Editing a nanobody against a cobalamin biosynthesis protein

A glutamate at the end of a helix marked the site where a nanobody was modelled on its target, a cobalamin biosynthesis protein from Bacillales. All structures and binding effects described here were computed, not measured.

Target sequence: MATWDLRGMKHHVLICNGGTCLRHGGDDVTTAVREEIARLGLDDAVHTTRTRCNGRCQDACVMIVYPQGIWYRQMTPERAKEVVRAHLGEGVPMREWATYEYEGELVLTPAGEREAPSGKRKTEHAAKGVKG

Starting nanobody: DVQLVESGGGLVQPGGSLRLSCAASGRTSDIRAMGWFRQAPGKEREFIGAIGTLTGATYYAVSEKGRFTISRDNSKNTLYLQMNSLRPEDTAVYYCAAIDFGYDAGPPEFYKYWGQGTLVTVSS

A model of the two together, with the target as the first chain:
């Protein structure tokens, strides 16, 4: 299956399968998510994408849900299925498992403030010139 | 059709607590999430939080600082809002609302059913 018709998609789920996240079970998380989407009949409303590293490897396994822009951390197959049921099935994000959420811009959740490493600032890591 | 009826509003002193209830009746099996909103005089309606009717997952407004707790009694189709450490700024009409399609339980425009509201006044 090479090309999907994405009309009617309500959520886009990005599942990190970068090196660290893959070692923390990213493939099993992907399988669990896709199986739960199918079980709930959500295939025409939800599109999933395996990504490479998203820059939050200490939060592994990372899963991101749009359009709300919720960045979930430490996903296991069991946690990811619950996110499918609540967030994708009922519209209710599982905020206690999220590092970031949107408030006009991406901000830390209370759980993120308490538990997630802050990470390096990009201006501290690279010259101000932006690479295209 | 779904009918929502709030109760439990009233006058309470600062620092006090109050528990609001919302009884749902009618075709309640179609409800995917229920939420609480409030509207203070002269202000726009403000999201407080929501609960998923199948999973029980709760989601609170980003601005919420943990003084309010949403819960639901599935056997009675009743939604609750427990409000603690009340302040005069919490004075508002509080609304119960419900969504019949799971997408985003935050924005009020996605809520199809609304109660008529219950007034909470926090004053000494």
């Amino acid at each position: 299956m090479a090309t999907w018709d994405l009309r009617g998609m309500k959520h886009h789920v990005l599942i990190c399968n970068g090196g660290t996240c893959l070692r923390h079970g990213g493939d099993d998380v992907t399988t669990a998510v896709r199986e739960e989407i199918a079980r709930l009949g959500l295939d025409d409303a939800v599109h999933t994408t395996r990504t490479r590293c998203n820059g939050r490897c200490q939060d592994a396994c990372v899963m991101i849900v749009y359009p709300q822009g919720i960045w979930y951390r430490q996903m296991t197959p069991e946690r990811a299925k619950e996110v499918v049921r609540a967030h994708l099935g009922e519209g209710v994000p599982m905020r206690e498992w999220a590092t970031y959420e949107y408030e006009g811009e991406l901000v830390l959740t209370p759980a993120g403030e308490r538990e997630a490493p802050s990470g390096k600032r990009k201006t501290e890591h690279a010259a101000k010139g932006v690479k295209g | 059709d779904v009918q929502l009826v709030e109760s439990g509003g009233g006058l309470v002193q600062p620092g006090g607590s109050l528990r609001l209830s919302c009884a749902a009746s009618g075709r309640t099996s179609d409800i995917r999430a229920m939420g609480w909103f409030r509207q203070a005089p002269g202000k726009e309606r403000e999201f407080i939080g929501a609960i998923g009717t199948l999973t029980g997952a709760t989601y609170y407004a980003v601005s919420e600082k943990g003084r309010f707790t949403i819960s639901r009694d599935n056997s009675k189709n009743t939604l609750y809002l427990q409000m603690n450490s009340l302040r005069p700024e919490d004075t508002a009409v509080y609304y119960c609302a419900a969504i019949d399609f799971g997408y985003d339980a935050g924005p009020p425009e996605f809520y199809k059913y609304w109660g008529q509201g219950t007034l909470v006044t926090v004053s000494s």

That glutamate, target Glu90, formed backbone hydrogen bonds with binder Thr53, Leu54 and Thr55 in the CDR2 loop, while CDR3 reached target Lys10, His11 and Gly91. Numbering is sequential along each chain rather than by an antibody scheme. Edited residues always belong to the binder.

Round 1. The edits were p.Gly52Lys in CDR2, and p.Tyr103Asp and p.Asp104Glu in CDR3. Gly52 had grazed target Glu90 and Val92, and Asp104 target Gln68 and Gly91. Tyr103 had rested against target Lys10, His11 and Pro67. For predicted binding, the combination was very harmful. No reliable pose emerged, so contacts could not explain the loss.

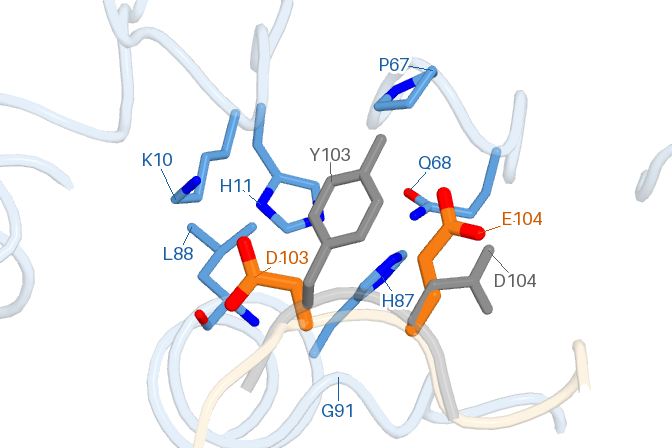
Edits p.Tyr103Asp and p.Asp104Glu, overlaid on the earlier pose near target Lys10, His11 and Gln68, with old side chains gray, new ones orange and target residues blue. Throughout, dashed lines are the polar contacts of just the one model drawn; only those that persist from model to model count as bonds in the text.

Round 2. The starting design received p.Arg32Lys, p.Tyr103Ile and p.Lys112Ala. Arg32 in CDR1 had brushed target Gly89 and Glu90, Tyr103 had a backbone hydrogen bond to target His11, and Lys112 lacked a steady partner. The edits yielded a predicted binder equivalent to the start and were dropped. Ile103 kept that bond and the packing against target Lys10, adding a backbone bond to target Gln68, so the aromatic ring seemed dispensable.

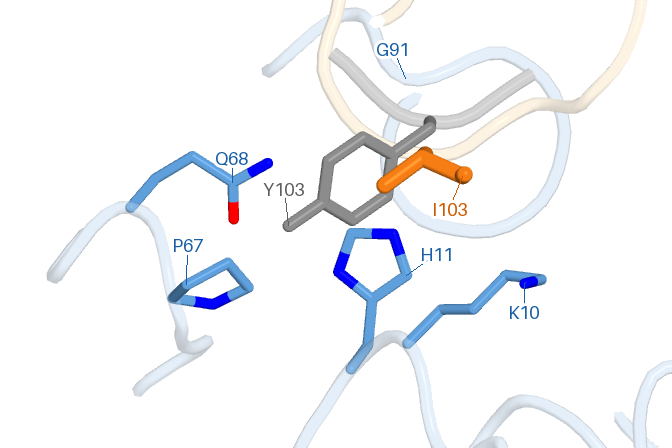
Edit p.Tyr103Ile beside target Lys10, His11, Pro67 and Gln68.

Round 3. Next came p.Thr55Ser and p.Gly102Ala. Thr55 had nestled against target Arg85, Ala86 and Glu90, hydrogen bonding to the glutamate, while Gly102 had skimmed target Leu88 through Gly91. In this variant, predicted recognition was poorer. Its pose was uncertain. Serine lacks threonine's methyl group, which may have mattered for packing, but neither edit was tested alone.

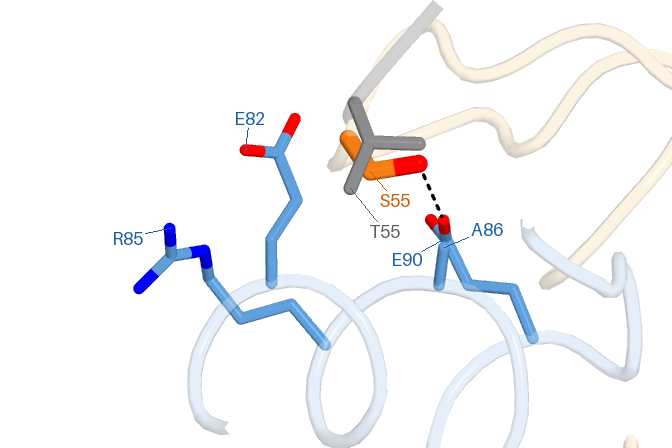
Edit p.Thr55Ser beside target Arg85, Ala86 and Glu90.

Round 4. The edits p.Thr53Val and p.Phe101Thr replaced a threonine backbone-bonded to target Glu90 and a ring lying against target Lys10. By the model's reckoning, the variant was a stronger binder, and it became the best design so far. Val53 kept the bond, and Thr101 only grazed target Glu90. Binder Gly102 gained a backbone-to-backbone hydrogen bond with target Gly91, and binder Asp104 a hydrogen bond to target Gln68, suggesting that CDR3 had settled closer.

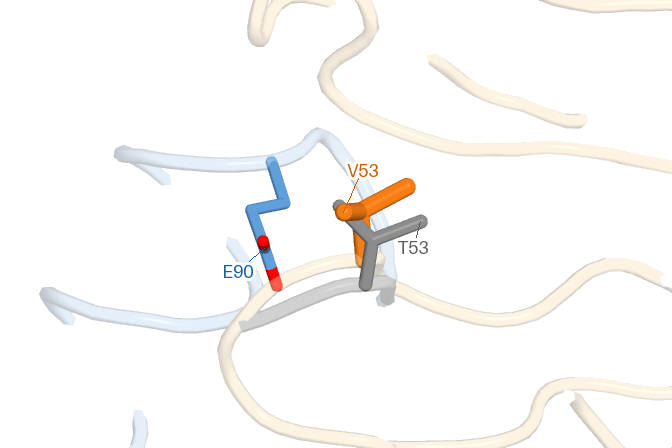
Edit p.Thr53Val beside target Glu90.

Round 5. Here p.Arg32Lys returned with p.Ile99Asp. Arg32 had lightly touched target Gly89 and Glu90, while Ile99 in CDR3 had no lasting contact. The modelled complex suggested tighter binding, and both edits were kept. Lys32 and Asp99 each brushed target Glu90. Binder Tyr103 traded packing against target Pro67 for His11, and binder Asp104 lost packing against target Gln68. These shifts did not clearly explain the gain.

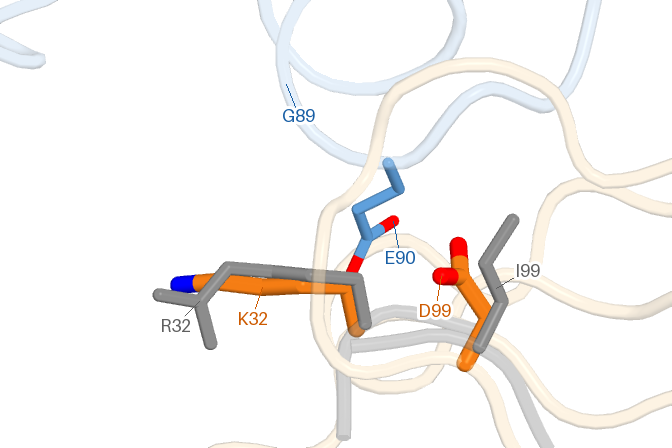
Edits p.Arg32Lys and p.Ile99Asp near target Gly89 and Glu90.

Round 6. CDR2 received p.Ala57Ser and p.Tyr59His. Ala57 had skimmed target Ala86, Val92 and Met94, and Tyr59 had lain against target Pro93 and Arg95. For predicted binding, the pair was harmful. The partners were unchanged, so this largely nonpolar patch may have suited the more polar replacements less well.

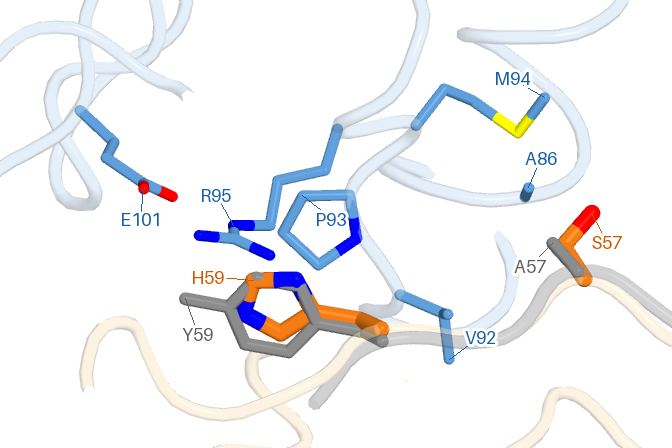
Edits p.Ala57Ser and p.Tyr59His near target Val92, Pro93, Met94 and Arg95.

Round 7. The edits p.Leu54Arg and p.Thr55Asn replaced neighbors hydrogen bonded to target Glu90. They yielded a much looser predicted binder. Asn55 packed against target Ala86 alone and lacked threonine's side-chain bond to the glutamate, while binder Val53 lost its backbone bond there. The loop's fit around the helix end had probably suffered.

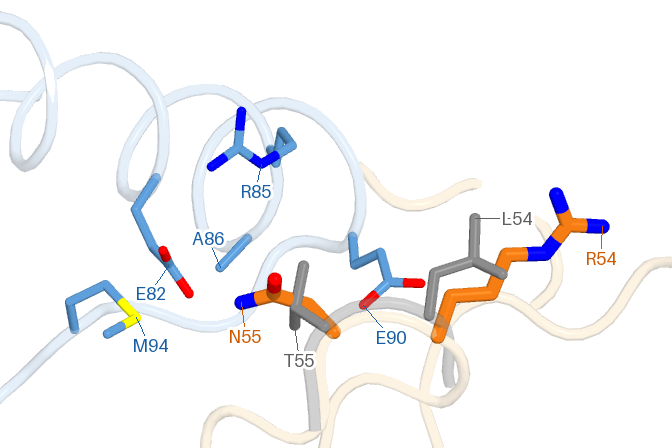
Edits p.Leu54Arg and p.Thr55Asn near target Arg85, Ala86 and Glu90.

Round 8. This round paired p.Leu54Asp with p.Asp104Gly. Leu54 had a backbone bond to target Glu90, and Asp104 had glancing contact with target Gln68 and Gly91. Computed recognition of the target was poorer. Asp54 retained the bond but brought a negative charge close to the glutamate, making repulsion a plausible cause, although glycine may also have loosened CDR3.

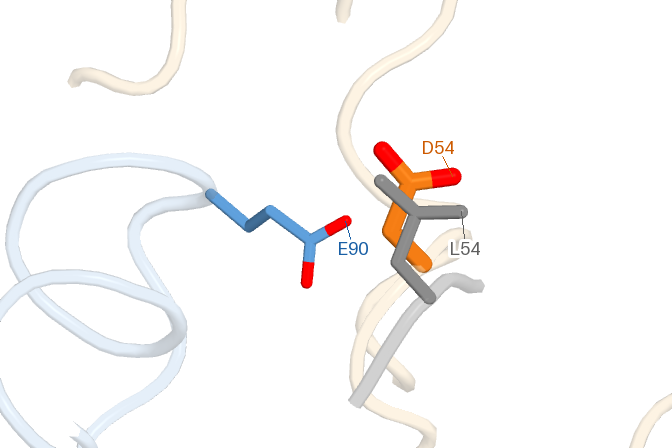
Edit p.Leu54Asp beside target Glu90.

Round 9. The edits p.Lys32Arg, p.Ala33Met and p.Thr55Arg surrounded target Glu90, which Lys32 and Ala33 had grazed and Thr55 had hydrogen bonded. By the model's reckoning, the variant was far weaker than the best design so far. It could not be placed reliably, so crowding by the larger side chains remained a conjecture.

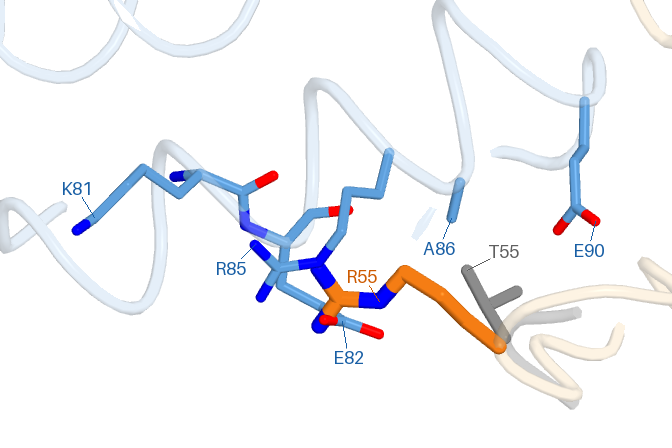
Edit p.Thr55Arg, overlaid on the earlier pose near target Arg85, Ala86 and Glu90.

Round 10. The edits were p.Ile31Thr, p.Tyr103Ile and p.Pro107Arg. Of the old residues, only Tyr103 had steady partners, target Lys10 and His11. The modelled complex suggested tighter binding, and this became the best design so far. Ile103 leaned on target Lys10 and made backbone bonds to His11 and Gln68. Binder Thr101 gained a backbone bond to target Lys10, and binder Asp104 packed against target Gln68. CDR3 perhaps fitted better, but isoleucine had brought no gain with other edits in round 2, so Thr31 or Arg107 may have helped without steady contacts.

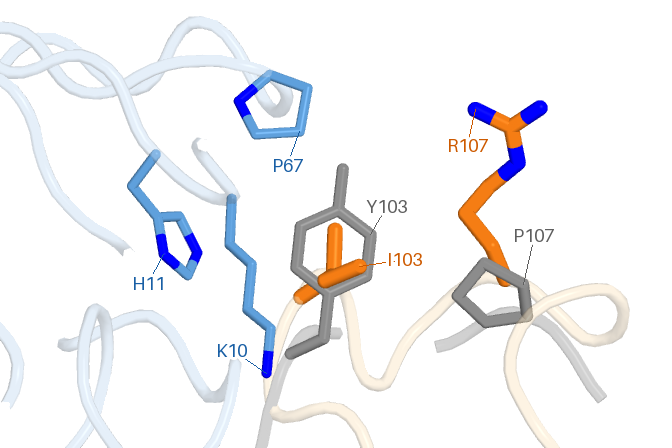
Edits p.Tyr103Ile and p.Pro107Arg, with target Lys10, His11 and Pro67.

Round 11. CDR3 received p.Thr101Ser and p.Pro108Glu. Thr101 had a backbone bond to target Lys10, and Pro108 had no regular partner. For predicted binding, the pair was inconsequential, and it was not kept. Ser101 preserved the bond, which apparently needed no methyl group, and Glu108 found no steady contact.

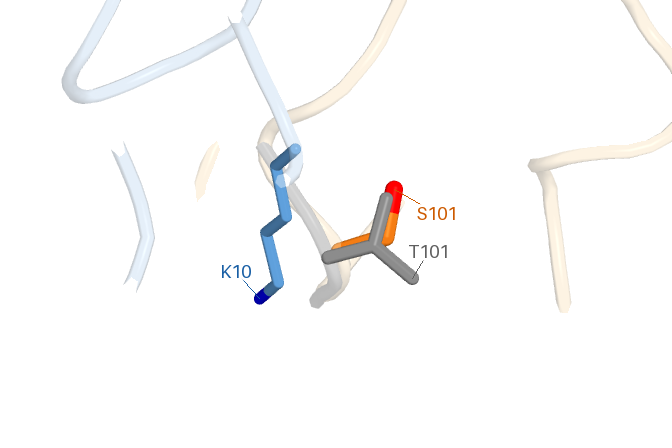
Edit p.Thr101Ser beside target Lys10.

Round 12. Next came p.Lys32Asn, p.Thr58Ile and p.Asp99Ile. Lys32 by now rested against target Glu90, which Asp99 grazed, while Thr58 skimmed target Val92 and Pro93. The edits yielded a looser predicted binder. Asn32 still met the glutamate, but Ile99 did not, and binder Thr101 lost its bond to target Lys10. That loss, or the removal of a positive charge beside the glutamate, could have been responsible.

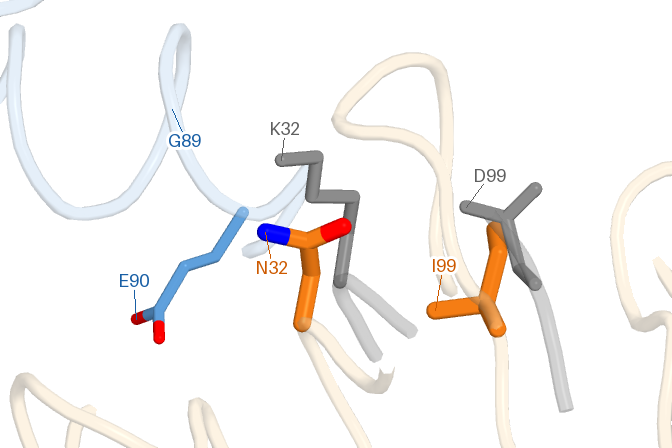
Edits p.Lys32Asn and p.Asp99Ile, with target Gly89 and Glu90.

Round 13. The edits were p.Gly102Ala and p.Ile103Leu. Gly102 had paired backbones with target Gly91, and Ile103 had engaged target Lys10, His11 and Gln68. Predicted recognition was intact, and the best design so far stood. Ala102 gave up that pairing, but took over the bond to target His11 and packed against target Glu90, apparently an even exchange.

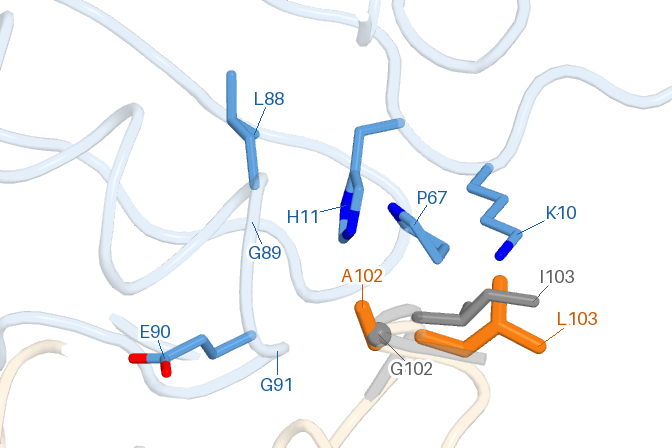
Edits p.Gly102Ala and p.Ile103Leu near target Lys10, His11, Glu90 and Gly91.

Round 14. This round combined p.Leu54Ile, p.Thr55Pro and p.Ile103Val. Leu54 and Thr55 had bonded to target Glu90, and Ile103 to target His11 and Gln68. By the model's reckoning, the variant was a far weaker binder. No dependable pose was found. Proline lacks both a backbone NH and a hydroxyl, making it a likely but unproven cause.

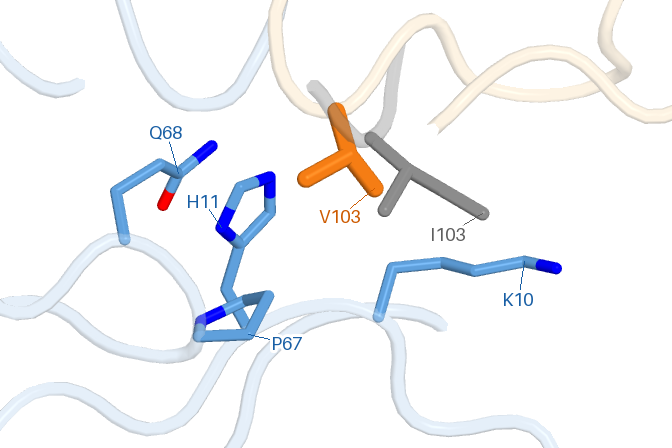
Edit p.Ile103Val beside target Lys10, His11, Pro67 and Gln68.

Round 15. The edits p.Thr31Ile and p.Lys112Ala replaced residues without lasting target contacts. The modelled complex suggested no change in binding, and neither was kept. The new residues also lacked steady partners. Reversing position 31 at no evident cost hinted that it had contributed little in round 10.

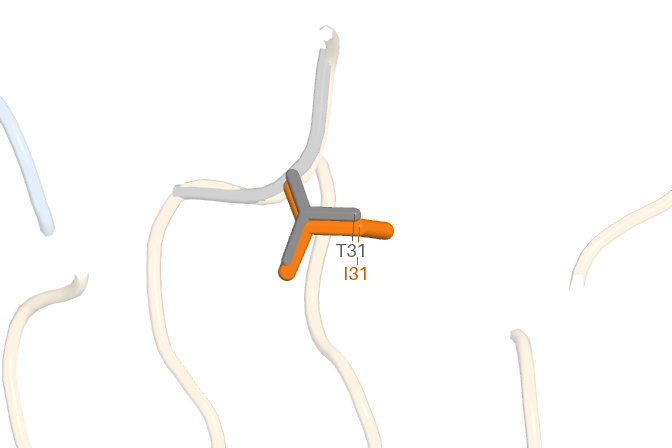
Edit p.Thr31Ile, with no target residue near enough to draw.

Round 16. CDR2 received p.Ala57Val and p.Thr58Tyr. Ala57 had brushed target Ala86, Val92 and Met94, and Thr58 target Val92 and Pro93. For predicted binding, the pair was inconsequential and was set aside. Val57 packed more fully against the same partners, while Tyr58 only grazed target Val92. The patch seemed to accept extra nonpolar bulk without a net reward.

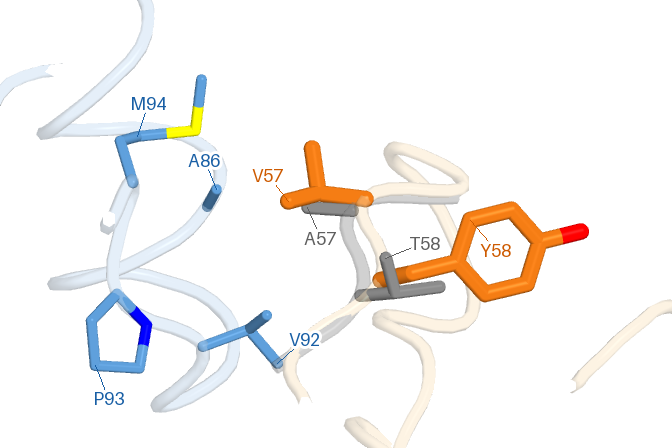
Edits p.Ala57Val and p.Thr58Tyr near target Ala86, Val92, Pro93 and Met94.

Round 17. The edits p.Leu54Phe and p.Gly102Tyr replaced residues with backbone bonds to target Glu90 and Gly91, respectively. They yielded a much looser predicted binder. Phe54 added packing against the glutamate. Tyr102 spread across target Lys10, Leu42, Gly89 and Glu90, and bonded to target His11 instead of Gly91. Alanine had made that switch harmlessly in round 13, so the bulk of one or both rings was the likelier problem.

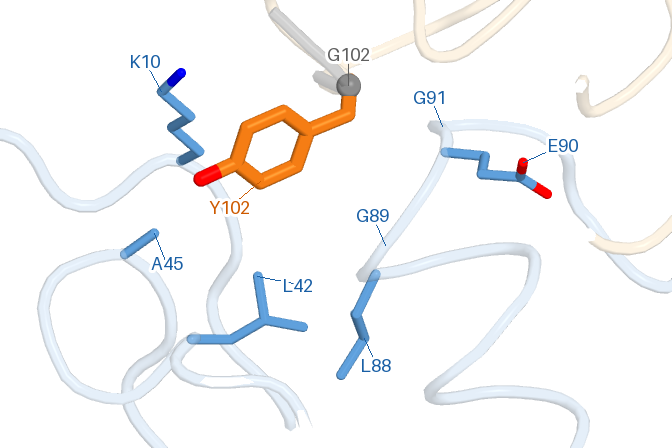
Edit p.Gly102Tyr among target Lys10, Leu42, Gly89 and Glu90.

The best design overall came from round 10 and was predicted to bind far better than the start, with a confidently modelled interface. It carried p.Ile31Thr, p.Arg32Lys, p.Thr53Val, p.Ile99Asp, p.Phe101Thr, p.Tyr103Ile and p.Pro107Arg.

Final sequence: DVQLVESGGGLVQPGGSLRLSCAASGRTSDTKAMGWFRQAPGKEREFIGAIGVLTGATYYAVSEKGRFTISRDNSKNTLYLQMNSLRPEDTAVYYCAADDTGIDAGRPEFYKYWGQGTLVTVSS

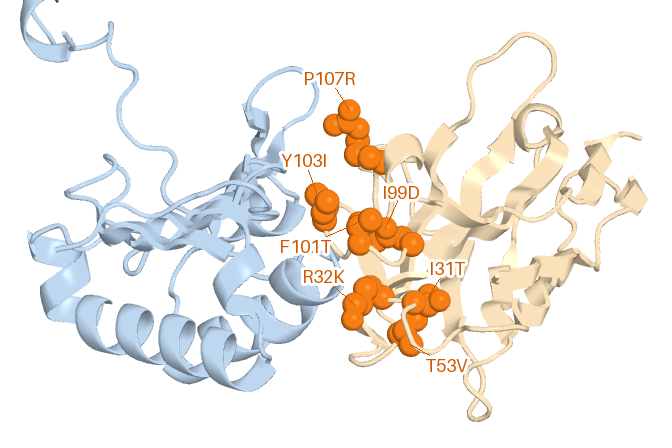
The final complex, with the target pale blue, the binder pale orange and side chains that differ from the start as orange spheres.

The predictions favored a binder that surrounded target Glu90, with backbone bonds from positions 53 to 55, Thr55 supplying both packing and a hydroxyl, and Lys32 and Asp99 nearby. Over target Val92 to Arg95, they favored a small nonpolar residue at binder position 57 and tyrosine at 59. In CDR3, they favored a small hydroxyl-bearing residue at 101, glycine or alanine at 102, and isoleucine or leucine at 103. Together with binder Ala105, these supported backbone bonds to target Lys10, His11, Gln68 and Gly91.

Because edits always came in groups, the warnings are inferences. The predictions argued against replacing binder Thr55, putting a charge at 54, making the 57 and 59 pair more polar, or adding large rings at 54 and 102.